Client: A phenylalanine set between a serine and a glutamate stands out on one strand of my target, the SSB domain of Mycobacterium tuberculosis single-stranded DNA-binding protein.

The target sequence is: MAGDTTITIVGNLTADPELRFTPSGAAVANFTVASTPRIYDRQTGEWKDGEALFLRCNIWREAAENVAESLTRGARVIVSGRLKQRSFETREGEKRTVIEVEVDEIGPSL

My starting 78-residue minibinder is: ERREEEERIFENYRRSMRNFAEAEDEVEELEEEEEERGGKGKGKRADEIYERFERHEEEFYRTEKEMIEYWLRYYRRR

Structure prediction before any mutation:
Amino acid sequence: MAGDTTITIVGNLTADPELRFTPSGAAVANFTVASTPRIYDRQTGEWKDGEALFLRCNIWREAAENVAESLTRGARVIVSGRLKQRSFETREGEKRTVIEVEVDEIGPSL
Amino acid sequence: ERREEEERIFENYRRSMRNFAEAEDEVEELEEEEEERGGKGKGKRADEIYERFERHEEEFYRTEKEMIEYWLRYYRRR
């Protein structure tokens, strides 16, 4: 949709995807991608790992079933999708912001 | 020993992720009902749904933190 924020992430699955079916019967697979950027260290002249980014992803329908059948913990993937943000307040008054990726495309990265 | 800890950490993460996702579905379903009725809700049922959502979300973040720390120790790529 117009106004959606799209992103592309390359990283590794932190666990096997969790395939489930909603009450309406739609298939969805949940998984998390760990993306570790490479950062150039000018003092040493070497590339090193930056802080890893962990993003929760949701993928729907036939693709969800395909993901659950074909990808496992540690698989390296390229994910393209749309960011969604939710905010809420815990019972203790802490404000929390949750960001998820609604996946449009996923494929292996070699 | 280490292998058993790893299995426990990842299983807790997967289970909490599933529980959280199911709680999200319940909230979404409640909000659709509210839109159809034209009213915000709600009684004890809505309170219980949001309470379950908060509980599972807190547990998910707790297990996610443990999984992330473990991942960074043992699964970080060179």

Consultant: Every structure and binding outcome here is computed from modelled complexes, not measured.

Client: The first trial puts tyrosine in place of the binder's Phe60 and tryptophan in place of Tyr74. Is it worth synthesizing for tighter binding?

Consultant: Probably not; predicted binding looks unchanged. Both helix 2 positions stay aromatic, and neither version docks convincingly. The start remains the parent sequence, on which the next trial builds.

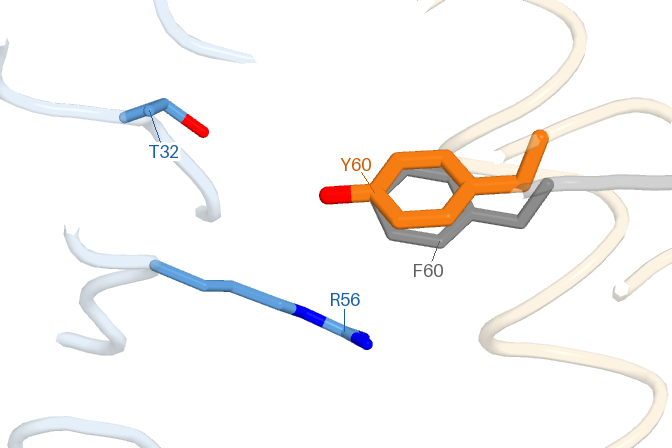
Tyrosine in place of Phe60 near target Thr32 and Arg56, with the old side chain gray, the new orange and target residues blue. These views use one predicted model apiece and draw its polar contacts as dashes; the description keeps to bonds found in a majority of the models.

Client: Stronger or weaker with tyrosine in place of Arg18, methionine of Tyr61, leucine of Met67 and valine of Leu72?

Consultant: Neither; the predictions are about equal. There is still no reliable placement to interpret, and the parent sequence stays.

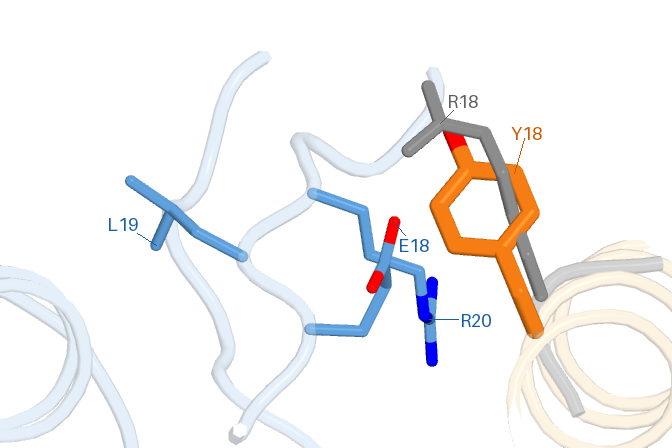
Tyrosine in place of Arg18, with target Glu18, Leu19 and Arg20.

Client: Would ordering isoleucine in place of Tyr13, glutamine of Asp25, tyrosine of Glu57 and lysine of Arg76 give me a better binder?

Consultant: No, expect an equivalent one. Its position on the target remains uncertain, and nothing carries forward.

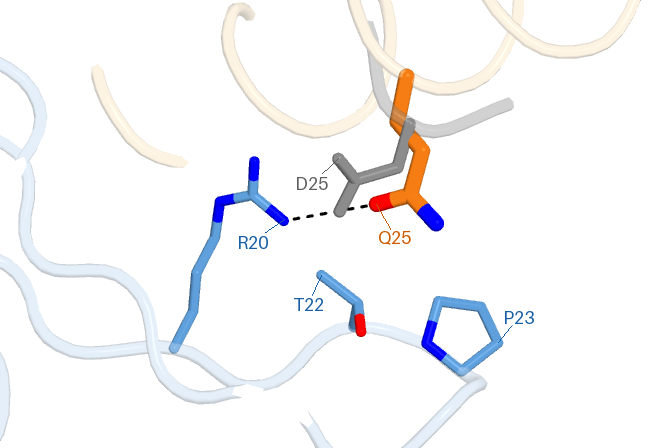
Glutamine in place of Asp25, with target Arg20, Thr22 and Pro23.

Client: How would you tag tyrosine in place of Phe60 alone: better, worse or tie?

Consultant: A predicted tie. The added hydroxyl does not settle the docking, so the parent sequence stands.

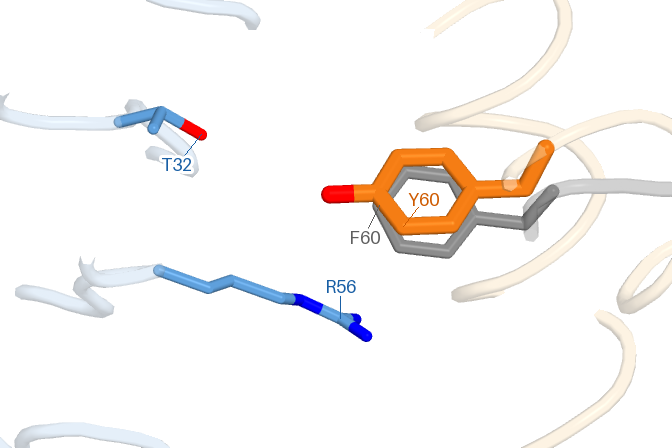
Tyrosine in place of Phe60, with target Thr32 and Arg56.

Client: How does complex formation respond to asparagine in place of Ala21, methionine of Glu24, phenylalanine of Trp71 and tryptophan of Tyr74?

Consultant: It is predicted to be favoured, and a credible pose appears. On binder helix 1, Asn21 hydrogen-bonds to target Asn30 and rests against target Arg20, while Met24 lies against target Arg86, Phe88 and Val98. That partly greasy patch plausibly suits methionine better than glutamate. On helix 2, Phe71 meets target Thr14, Ala34 and Phe54, while Trp74 has no consistent partner. All four enter the parent sequence, with no way to divide the credit.

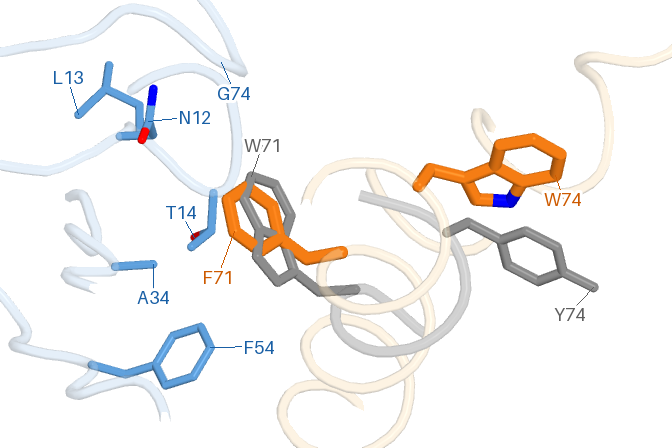
Phenylalanine in place of Trp71 and tryptophan in place of Tyr74, with target Thr14, Ala34, Phe54 and Gly74.

Client: If I introduce leucine in place of Val27 and threonine in place of Gly43, what happens to binding?

Consultant: Predicted binding increases. Binder Leu27 touches target Phe88 as valine does, perhaps covering the ring better with its longer reach. Thr43, in the binder's loop, makes no lasting contact. Elsewhere, binder Glu31 gains a hydrogen bond to the backbone of target Glu89, and binder Tyr50 meets target Thr90. Both substitutions are kept.

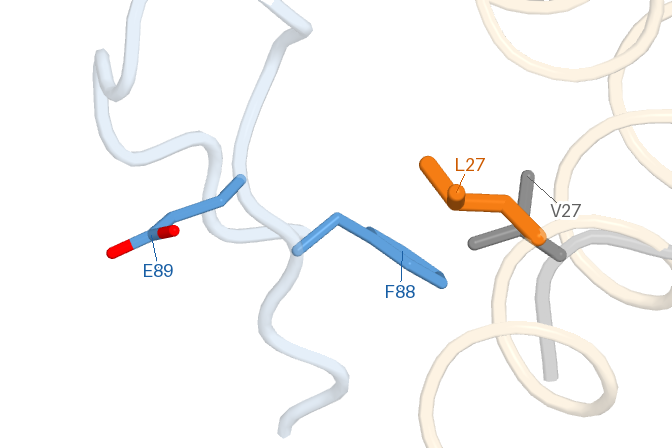
Leucine in place of Val27, with target Phe88 and Glu89.

Client: Is a variant with histidine in place of Arg14, tyrosine of Glu28, glutamine of Phe60 and tyrosine of Glu64 worth making?

Consultant: No, it is predicted to bind far worse, and it no longer docks reliably. In the parent sequence, binder Arg14, Glu28 and Glu64 form salt bridges with target Glu18, Arg86 and Arg56, respectively, and binder Phe60 leans on that same Arg56. Removing so much charge pairing is a likely cause. The set is dropped.

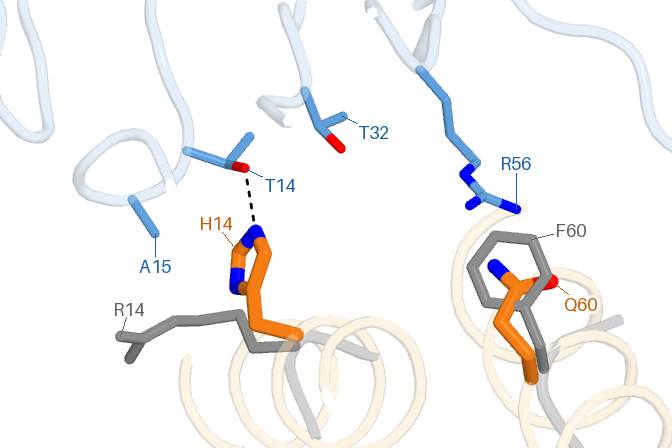
Histidine in place of Arg14 and glutamine in place of Phe60, with the old binder overlaid on the new pose near target Thr14, Ala15, Thr32 and Arg56.

Client: Pick a word for arginine in place of Glu5: stronger or weaker?

Consultant: Stronger, by prediction, and it joins the parent sequence. Neither side chain holds onto the target, so direct contacts do not explain the gain. Further along helix 1, binder Met17 picks up target Phe31 and binder Phe20 picks up target Val98, which may reflect a small adjustment in fit.

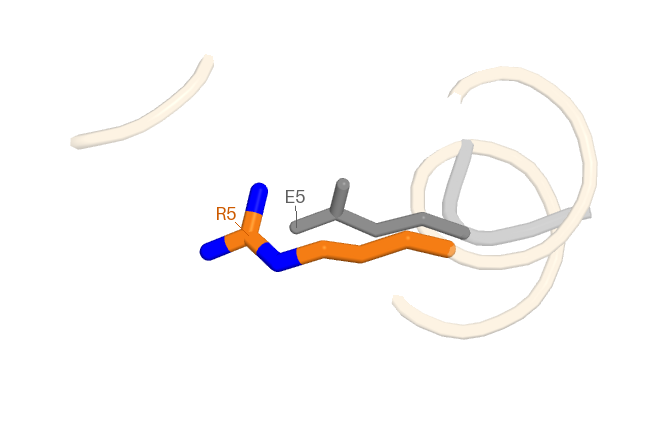
Arginine in place of Glu5, with no target residue close enough to draw.

Client: Would aspartate in place of Glu51, tyrosine of Phe60 and methionine of Tyr75 give me a better binder?

Consultant: Yes, a better one in the predictions, and all three are kept. Binder Asp51 forms a salt bridge with target Arg91, which the glutamate only grazes. Binder Tyr60 offers its hydroxyl to target Arg56, turning simple packing into a hydrogen bond. Binder Met75 settles against target Asn12, which the tyrosine hardly reaches. Binder Asn21 also gains a hydrogen bond to target Arg56, while binder Glu64 loses its salt bridge there. Tyr60 alone ties in the starting design, so any benefit from it probably needs an established interface.

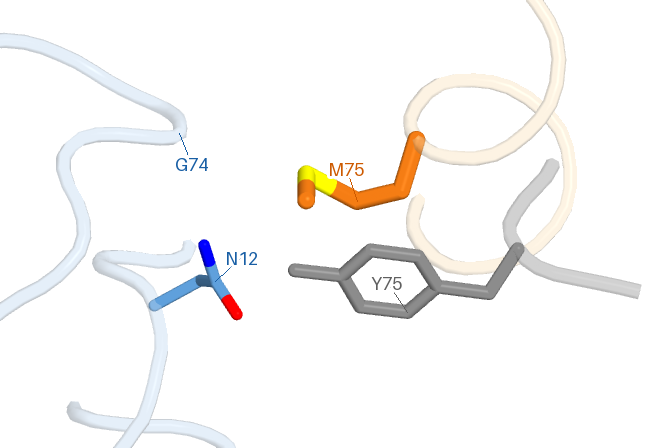
Methionine in place of Tyr75, with the old binder overlaid on the new pose near target Asn12 and Gly74.

Client: Better, worse or tie for histidine in place of Met17, tryptophan of Phe20, tyrosine of Asp47 and aspartate of Trp74?

Consultant: Far worse, as modelled, and the binder shifts. Its position 17 trades target Phe31 for the polar Glu18 and Asn30, and position 20 trades target Val98 for Glu100. Binder Tyr47 touches target Glu89 but gives up a salt bridge and backbone hydrogen bond with target Arg91. Binder Asp74 loses the tryptophan's contact with target Arg73 and Gly74. The new contacts apparently cannot replace the old, and none of this is kept.

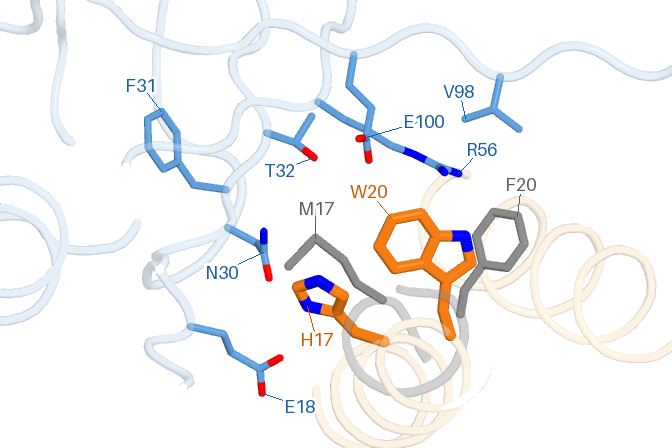
Histidine in place of Met17 and tryptophan in place of Phe20, with target Glu18, Asn30, Phe31, Val98 and Glu100.

Client: What do arginine in place of Leu27 and glutamine in place of Tyr60 do to complex formation?

Consultant: It is predicted to be strongly disfavoured, so the parent sequence stays. Binder Arg27 still touches target Phe88 and adds a hydrogen bond to the backbone of target Glu89, while binder Gln60 still bonds to target Arg56. Those contacts explain little. However, binder Phe20 and Met24 both leave target Val98, suggesting poorer hydrophobic packing nearby.

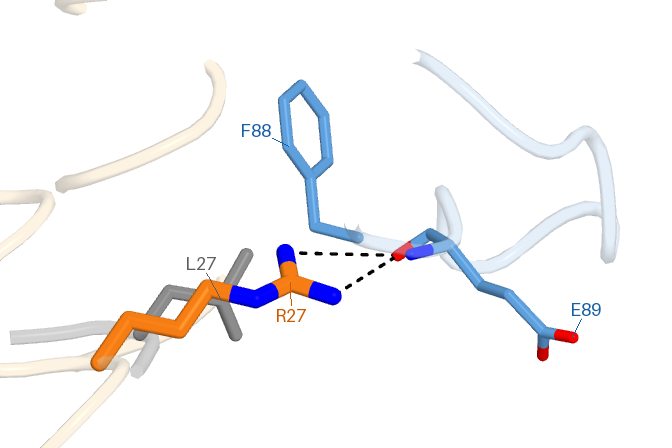
Arginine in place of Leu27, with target Phe88 and Glu89.

Client: What happens to binding with asparagine in place of Glu31 and tyrosine in place of Trp74?

Consultant: Computed binding decreases, and both are discarded. Binder Asn31 preserves the hydrogen bond to the backbone of target Glu89, but binder Tyr74 loses hold of target Arg73 and Gly74. The smaller ring may be responsible, though binder Phe20 and Phe53 also part from target Val98 and Phe88, respectively.

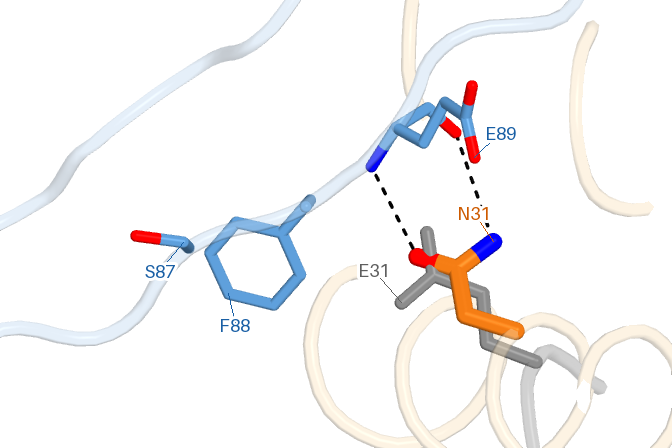
Asparagine in place of Glu31, with target Ser87, Phe88 and Glu89.

Client: Is glutamine in place of Phe20, with tyrosine in place of Lys40, worth synthesizing?

Consultant: No, expect it to bind far worse. Binder position 20 loses its packing against target Val98, loop position 40 loses its salt bridge to target Glu89, and the pose moves. An amide probably serves a valine poorly, and tyrosine has no positive charge to offer. Neither is retained.

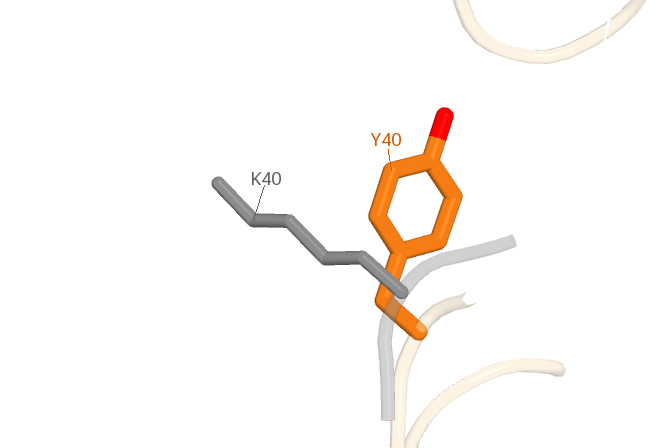
Tyrosine in place of Lys40, with the old binder overlaid on the new pose and no target residue close enough to draw.

Client: Stronger or weaker with lysine in place of Arg3?

Consultant: Neither; modelled binding is about equal, despite some added contacts elsewhere. This helix 1 position stays positive and has no regular partner on the target. The parent sequence keeps arginine.

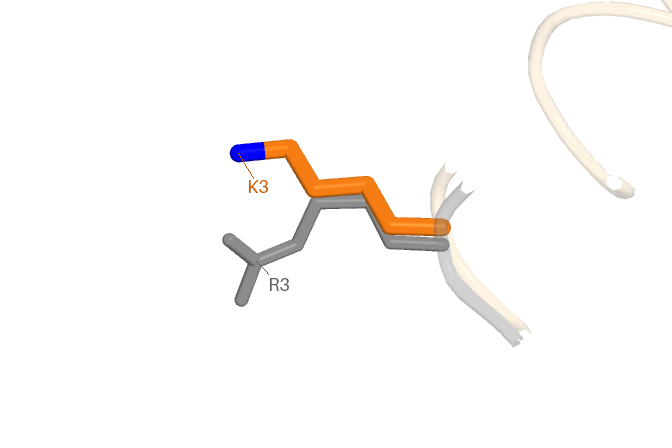
Lysine in place of Arg3, with no target residue near enough to show.

Client: Would histidine in place of Asn21, asparagine of Glu31, arginine of His56 and tryptophan of Phe71 give me a better binder?

Consultant: No, a worse one is predicted, so the set is dropped. Binder His21 touches target Arg20 and Asn30 and bonds to target Glu100, but lacks asparagine's hydrogen bonds to target Asn30 and Arg56. Binder Asn31 keeps its backbone partner, target Glu89, and the binder's own position 56 stays out of contact. Binder Trp71 retains phenylalanine's neighbours and adds target Phe54. The lost hydrogen bonds are a plausible cause, though not an isolated one.

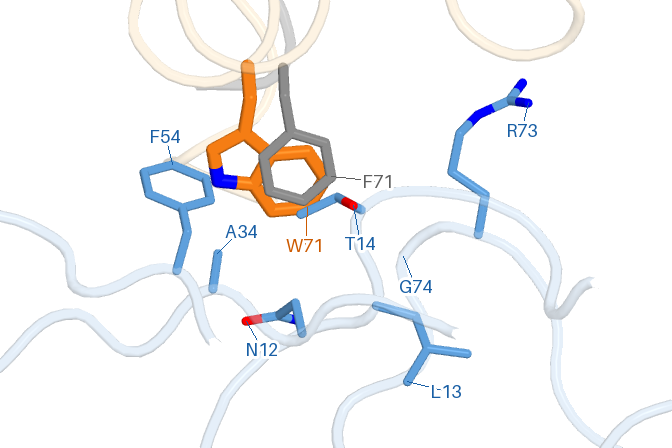
Tryptophan in place of Phe71, with target Asn12, Leu13, Thr14, Ala34 and Phe54.

Client: Which design comes out best?

Consultant: The parent sequence from the ninth trial: ERREREERIFENYRRSMRNFNEAMDELEELEEEEEERGGKGKTKRADEIYDRFERHEEEYYRTEKEMIEYFLRWMRRR

It carries Arg5, Asn21, Met24, Leu27, Thr43, Asp51, Tyr60, Phe71, Trp74 and Met75. Its predicted binding is far better than the start's, with moderate confidence in the interface.

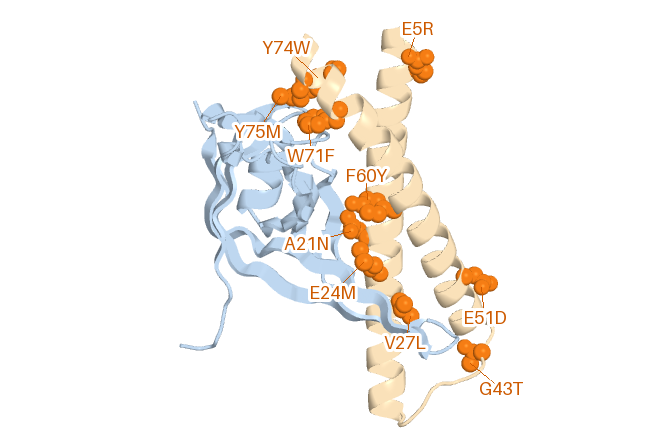
The final complex, with the target pale blue, the binder pale orange and side chains that differ from the start as orange spheres.

Client: What does this target want from a binder?

Consultant: The predictions favour hydrophobic side chains at binder positions 20, 24, 27 and 53, covering target Phe88 and Val98, and methionine at 17 against target Phe31. They also favour binder Phe71, Trp74 and Met75 over the surface around target Asn12, Thr14 and Gly74.

Polar partners complete the modelled fit. Binder Asn21 and Tyr60 hydrogen-bond to target Arg56. Acidic binder residues at 25 and 28 pair with target Arg86, and those at 47 and 51 with target Arg91. Binder Arg14 and Arg18 pair with target Glu18, and binder Lys40 with target Glu89.

Most substitutions come in groups, so the cautions are inferences. The predictions argue against making the hydrophobic positions polar, neutralizing the salt bridges, or giving up the binder's Asn21 or Trp74.